# Nanobody substitutions against a Sulfurovum DUF465 protein

Target, a DUF465 domain-containing protein from unclassified Sulfurovum (possibly one domain of it): MKIENMSIDEIKQHINRLLQEYRERKDNLDYVMNDWEIAEEQEALSLYAVKIKRLKARLHELGHVEEQDNYHMIKS

Starting nanobody: QVQLQESGGGLVQPGGSLRLSCAASGSVSSMDFVGWYRQPPGKQREWVATILSSGKTRYADSVKGRFAISRDNAKNTVYLQMNDLKPEDTAVYYCNALAGLDPSWGQGTQVTVSS

Backbone model:
């Protein structure tokens, strides 16, 4: 689903899912066995971060104000 | 967005050494990783080395044993010590970091290894 078509609730759910995946990959960085995989994991984490930032920016455009841990802000 | 600025590049003879610095404009204590990449003339950018938030370091096979990455959190700076430099190490070197949800790239510093 394209970000411009998502509701506030859908955006929040997507952020939560992406943050979960981001944290899991970040926590696993120390355990990546092959050196070449480190570069791939770094790129993956960077892409997650960019996606999450875009979703948060969209949420803010819709009038939602984020207060703390990125998921509890409410529009209007 | 955190700004990254590389320095320390230059012209050096084969067998020589250089130390590159990657200074961050924001807090480094929250960086998940800092990595060095390089782009040789006419080739694709390739990974060189990474330091993780845990302090673990990883290296490409081509530089292992010759290059060392380190971090000074108080100065928000990451270093790449490059020893026993070879002509094939000639490249623009870039640092890259992820701080929170904010990936950043530096502008690059030229390293030229030539007799």
């Amino acid at each position: 689903m394209k970000i411009e078509n998502m509701s506030i609730d859908e955006i929040k759910q997507h952020i939560n899912r992406l943050l979960q995946e981001y944290r899991e990959r970040k926590d696993n960085l120390d355990y990546v066995m092959n050196d070449w995989e480190i570069a791939e994991e770094q790129e993956a984490l960077s892409l997650y971060a960019v996606k999450i930032k875009r979703l948060k920016a969209r949420l803010h455009e819709l009038g939602h104000v984020e207060e703390q841990d990125n998921y509890h802000m409410i529009k209007s | 967005q955190v700004q990254l600025q590389e320095s320390g590049g230059g012209l050096v003879q084969p067998g020589g050494s250089l130390r590159l610095s990657c200074a961050a404009s924001g807090s480094v204590s929250s960086m998940d990783f800092v990595g060095w990449y390089r782009q040789p003339p006419g080739k694709q950018r390739e990974w060189v080395a990474t330091i993780l938030s845990s302090g673990k370091t990883r290296y490409a096979d081509s530089v292992k044993g010759r290059f060392a990455i380190s971090r000074d959190n108080a100065k928000n700076t990451v270093y790449l010590q490059m020893n026993d430099l070879k002509p094939e190490d000639t490249a623009v070197y870039y640092c890259n970091a992820l701080a929170g949800l904010d990936p950043s790239w530096g502008q690059g510093t030229q390293v030229t290894v030539s007799s």

The site is mostly helical. Target Tyr22, Leu45, Ala49 and Ile52 offer nonpolar surface near Lys26 and Lys53, while Leu29, Ile38 and Gln42 lie near the acidic Asp30 and Asp35. All structures and changes in binding here come from computation, not measurement.

Each round alters the parent, the best design so far. Substituted residues are always the nanobody's, and numbering is sequential along each chain rather than by an antibody scheme.

## Round 1

Phe33 to Tyr, Thr50 to Ile and Leu52 to Trp rank far worse, with no reliable pose. In the parent, Phe33 in CDR1 lies against target Gln42 and Leu45. In CDR2, Thr50 hydrogen-bonds to target Gln42, and Leu52 touches target Leu29 and Asp30. Isoleucine cannot keep that bond, and the larger rings may crowd the surface.

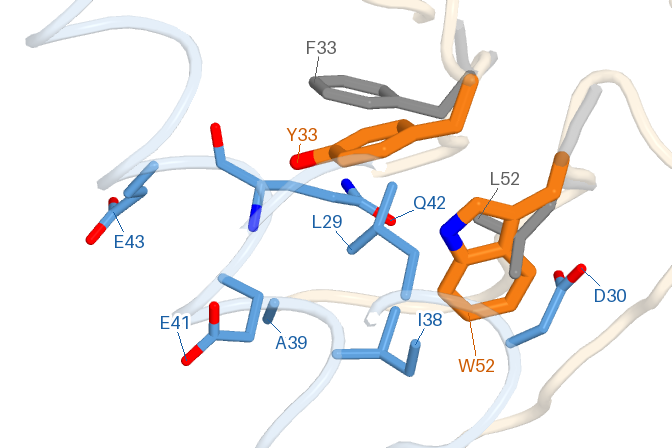
Phe33 to Tyr and Leu52 to Trp, overlaid on the parent's pose near target Leu29 and Gln42, with old side chains gray, new ones orange and target residues blue. These views use one predicted model apiece and draw its polar contacts as dashes; the discussion ignores those that don't recur across predictions.

## Round 2

With Asp32 to Leu, Leu98 to Val and Leu101 to Glu, the modelled interface deteriorates sharply, leaving no dependable pose. The parent's Asp32 forms a salt bridge with target Lys26, which leucine cannot. Its CDR3 leucines cover target Tyr22, Leu45, Ala49 and Ile52, a patch probably ill suited to a shorter or charged side chain.

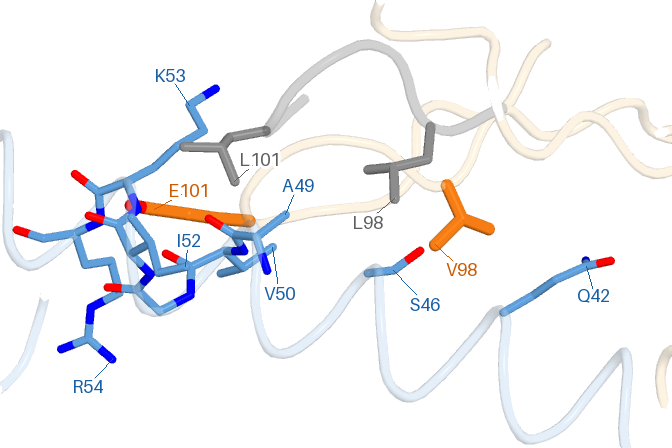
Leu101 to Glu and Leu98 to Val, overlaid on the parent's pose beside target Ala49 and Ile52.

## Round 3

Ser30 to Asp, Lys56 to Asn and Ala99 to His rank better and give the new parent. Lys56 in CDR2 bonded to the backbone of target Asp30, whereas Asn56 hydrogen-bonds to its side chain. Nanobody Leu52 gains contact with target Ile38 as Thr50 loses it, and Tyr59 adds a backbone bond to target Asp35. Nanobody positions 30 and 99 make no lasting contact, and no single substitution can be credited.

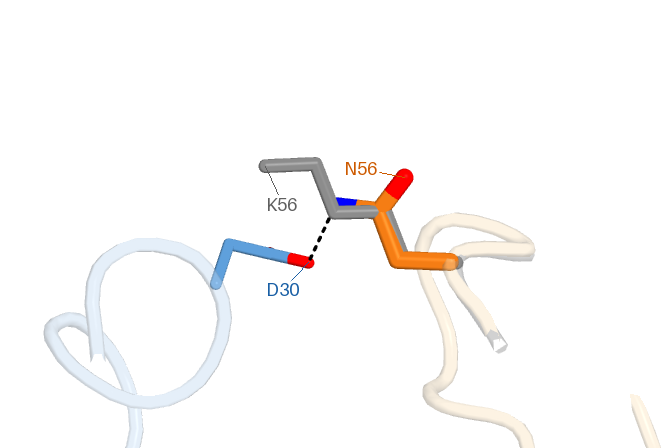
Lys56 to Asn beside target Asp30.

## Round 4

Ser54 to His with Leu101 to Trp is predicted to be very harmful, and the pose becomes uncertain. Ser54 in CDR2 hydrogen-bonded to target Asp30, while Leu101 nestled among target Tyr22, Ala49 and Ile52. Either ring may fit poorly where the smaller residue sat.

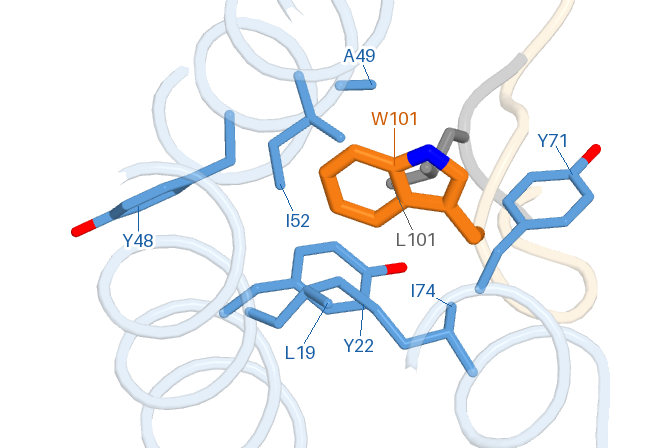
Leu101 to Trp near target Tyr22, Ala49 and Ile52.

## Round 5

The variant carrying Thr50 to Ile, Tyr59 to Phe and Gly100 to Tyr is predicted to bind more weakly. Ile50 touches target Ile38 and Gln42 but gives up threonine's hydrogen bond to the latter, as does framework Tyr37. Phe59 and Tyr100 lose their backbone bonds to target Asp35 and Tyr22, respectively. New bonds from nanobody Trp47 and Leu101 apparently fail to compensate.

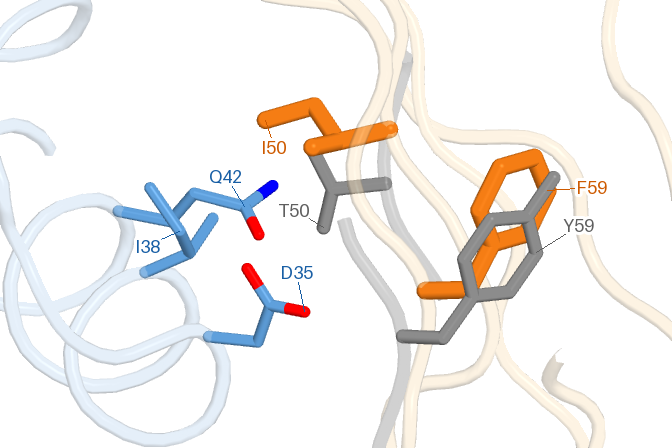
Thr50 to Ile and Tyr59 to Phe with target Asp35, Ile38 and Gln42.

## Round 6

Asn56 to His and Leu98 to Phe rank worse. His56 keeps the hydrogen bond to target Asp30. Phe98 stays on target Leu45 but trades Tyr22 for Ser46, and nanobody Leu101 and Asp102 both lose target Lys53. The ring may be displacing CDR3, at the cost of a salt bridge.

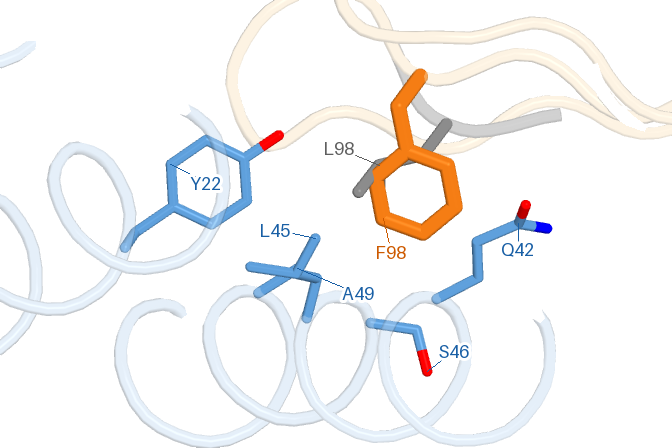
Leu98 to Phe near target Tyr22, Leu45 and Ser46.

## Round 7

The modelled interface deteriorates badly with Asp32 to Asn, Phe33 to Val and Arg58 to Ile, and no trustworthy pose emerges. Asp32 and Arg58 paired with target Lys26 and Asp35, and Arg58, in CDR2, also bonded to the backbone of target Asp30 and Val32. Neutral replacements cannot form those salt bridges, and valine may fall short of target Gln42.

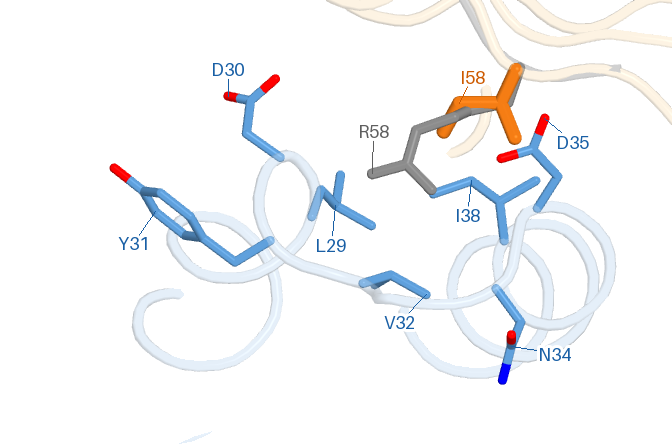
Arg58 to Ile, overlaid on the parent's pose near target Asp30, Val32 and Asp35.

## Round 8

Phe33 to Tyr, Asn56 to Lys and His99 to Phe rank far worse, without a credible pose. The parent's Phe33 touches target Gln42, Asn56 bonds to target Asp30, and His99 has no stable partner. Lys56 worked in the starting design, so suspicion falls more on the tyrosine hydroxyl, also present in round 1, or on Phe99.

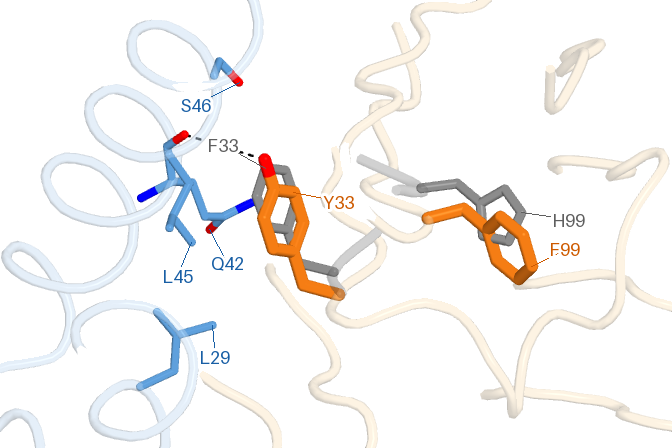
Phe33 to Tyr and His99 to Phe with target Leu29, Gln42 and Leu45.

## Round 9

Together, Phe33 to Pro, Ser54 to Gly and Leu101 to Thr are predicted to weaken binding greatly. Pro33 still reaches target Gln42 and adds Leu29, but Gly54 and the neighboring Asn56 lose their bonds to target Asp30. Thr101 keeps target Tyr22 and Ala49 while letting go of Ile52, Lys53 and Lys56. The smaller side chains seem to loosen both CDR2 and CDR3.

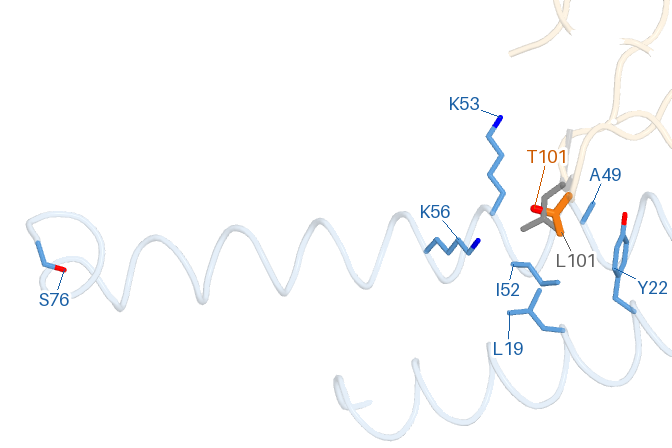
Leu101 to Thr among target Tyr22, Ala49, Ile52 and Lys53.

## Round 10

Ser54 to Ile and Leu101 to Asn rank far worse, and the nanobody cannot be placed with confidence. Isoleucine has no hydroxyl to offer target Asp30, and asparagine brings a polar amide to the patch around target Ile52. Both plausibly mismatch their surroundings.

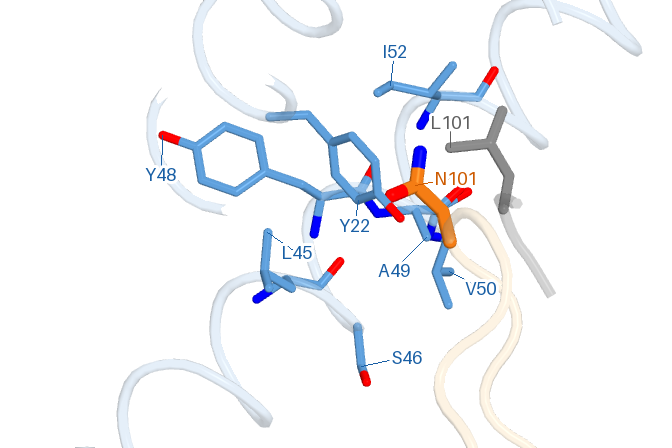
Leu101 to Asn, overlaid on the parent's pose near target Tyr22, Ala49 and Ile52.

## Round 11

Predicted binding is much weaker with Arg58 to Glu and Leu98 to Tyr, and the pose is unresolved. Glutamate probably repels target Asp35, arginine's salt-bridge partner. Tyrosine may also be too bulky for leucine's place against target Tyr22 and Leu45.

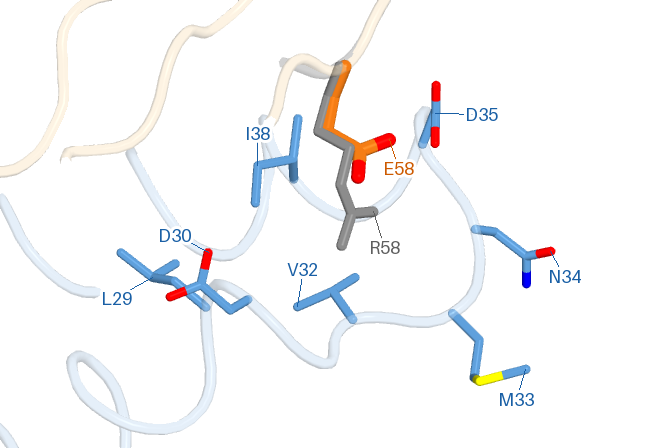
Arg58 to Glu, overlaid on the parent's pose near target Asp30 and Asp35.

## Round 12

With Phe33 to Trp and Ser53 to Lys, the modelled interface improves, and this variant becomes the parent. Trp33 spans target Gln42 and Leu45, where the parent's phenylalanine reached only Gln42. Nanobody Gly100 gains a backbone bond to target Lys26, although Asp32 loses its bond to target Tyr22 and Leu98 leaves target Leu45. The broader ring is a plausible cause, since nanobody position 53 makes no persistent contact, but it is not tested alone.

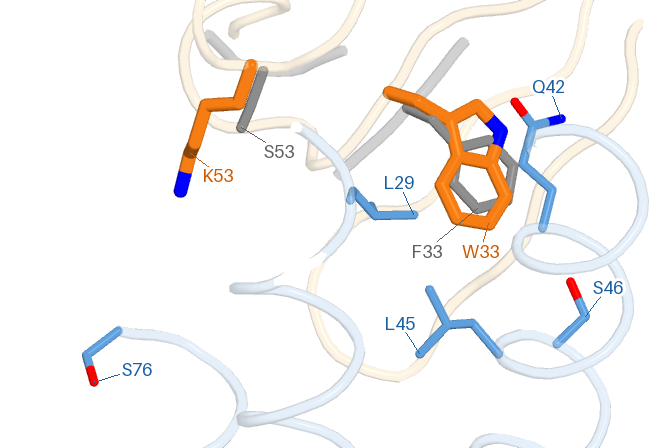
Phe33 to Trp and Ser53 to Lys with target Gln42 and Leu45.

## Round 13

Trp33 to Arg, Leu52 to Val and Gly100 to Tyr are predicted to be severely harmful, yielding no convincing pose. Arginine puts a charge where the ring covered target Leu45, and valine may not bridge target Leu29 and Ile38 as leucine did. Tyrosine could disturb glycine's backbone bonds to target Tyr22 and Lys26.

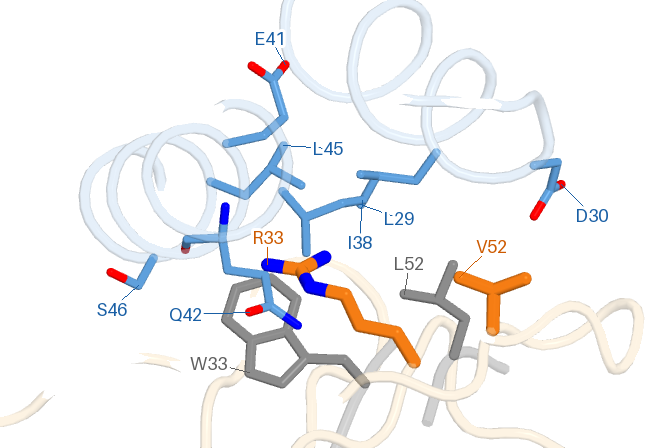
Trp33 to Arg and Leu52 to Val near target Leu29, Ile38 and Leu45.

## Round 14

Asn56 to Lys, Thr57 to Ile and His99 to Arg are predicted to be harmless but no help, so the parent stays. Lys56 swaps asparagine's bond to target Asp30 for one to that residue's backbone, while positions 57 and 99 remain free of steady contacts. This suggests that Asn56 is not essential to the gain in round 3.

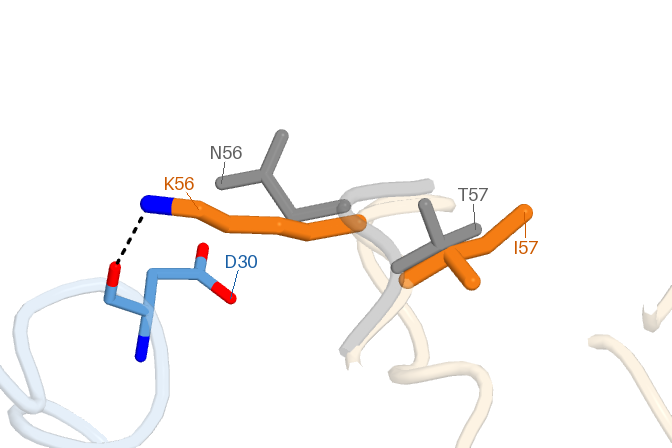
Asn56 to Lys and Thr57 to Ile with target Asp30.

## Round 15

Ser54 to Tyr plus Pro103 to Lys ranks far worse and leaves the pose in doubt. Tyrosine's hydroxyl may sit too far out to copy serine's bond to target Asp30. Pro103 rested on target Ser46, and replacing it may also make CDR3 less rigid.

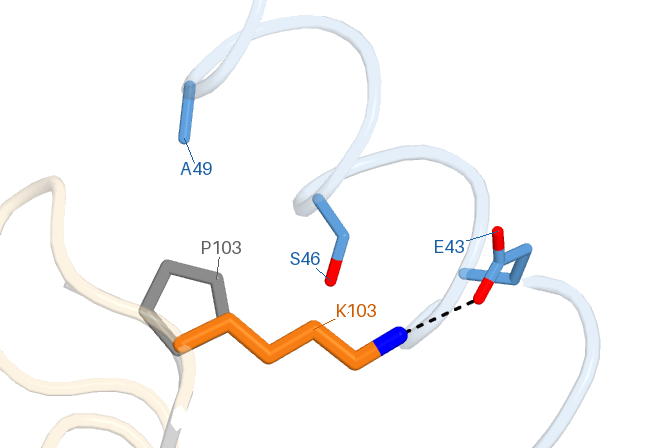
Pro103 to Lys near target Glu43, Ser46 and Ala49.

## Round 16

Ser54 to Arg, Gly100 to Phe and Leu101 to Phe are predicted to make binding far weaker. Despite its opposite charge, Arg54 only grazes target Asp30. Phe100 exchanges backbone bonds to target Tyr22 and Lys26 for contact with Lys75, and Phe101 gains target Leu19 but loses Lys53. Nanobody Leu52 also leaves target Asp30 and Ile38, suggesting that the added bulk shifts the loops.

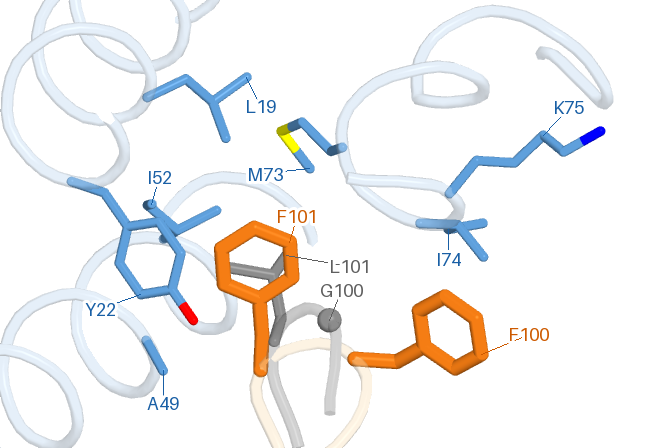
Leu101 to Phe and Gly100 to Phe near target Leu19, Tyr22 and Lys75.

## The resulting design

The best design comes from round 12 and carries Ser30 to Asp, Phe33 to Trp, Ser53 to Lys, Lys56 to Asn and Ala99 to His. It ranks far better than the start, with moderate confidence in its modelled interface.

Final nanobody: QVQLQESGGGLVQPGGSLRLSCAASGSVSDMDWVGWYRQPPGKQREWVATILKSGNTRYADSVKGRFAISRDNAKNTVYLQMNDLKPEDTAVYYCNALHGLDPSWGQGTQVTVSS

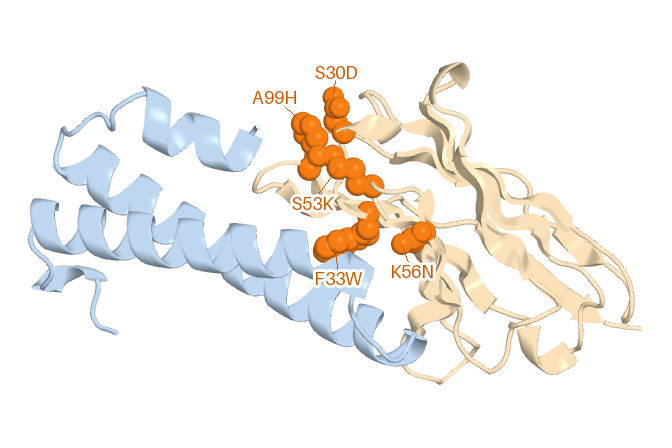
The whole final complex, with the target pale blue, the nanobody pale orange and side chains that differ from the start as orange spheres.

## What the target wants

Because substitutions come in groups, each position's preference is an inference. For packing, the predictions favor nanobody Trp33 over target Gln42 and Leu45, Leu52 between target Leu29 and Ile38, and Leu101 against target Tyr22, Ala49 and Ile52. They also favor keeping Leu98, Pro103 and framework Trp47.

The favored polar contacts pair nanobody Asp32 with target Lys26, Arg58 and Lys64 with target Asp35, and Asp102 with target Lys53. Small hydroxyl side chains suit positions 50 and 54, bonding to target Gln42 and Asp30, while Gly100 bonds through its backbone. Position 56 accepts asparagine or lysine.

The predictions disfavor removing or reversing those charges, placing tyrosine or a nonaromatic residue at 33, and adding rings at 98 or 100. Every variant that replaces Ser54 or Leu101 ranks far worse, so both are best retained.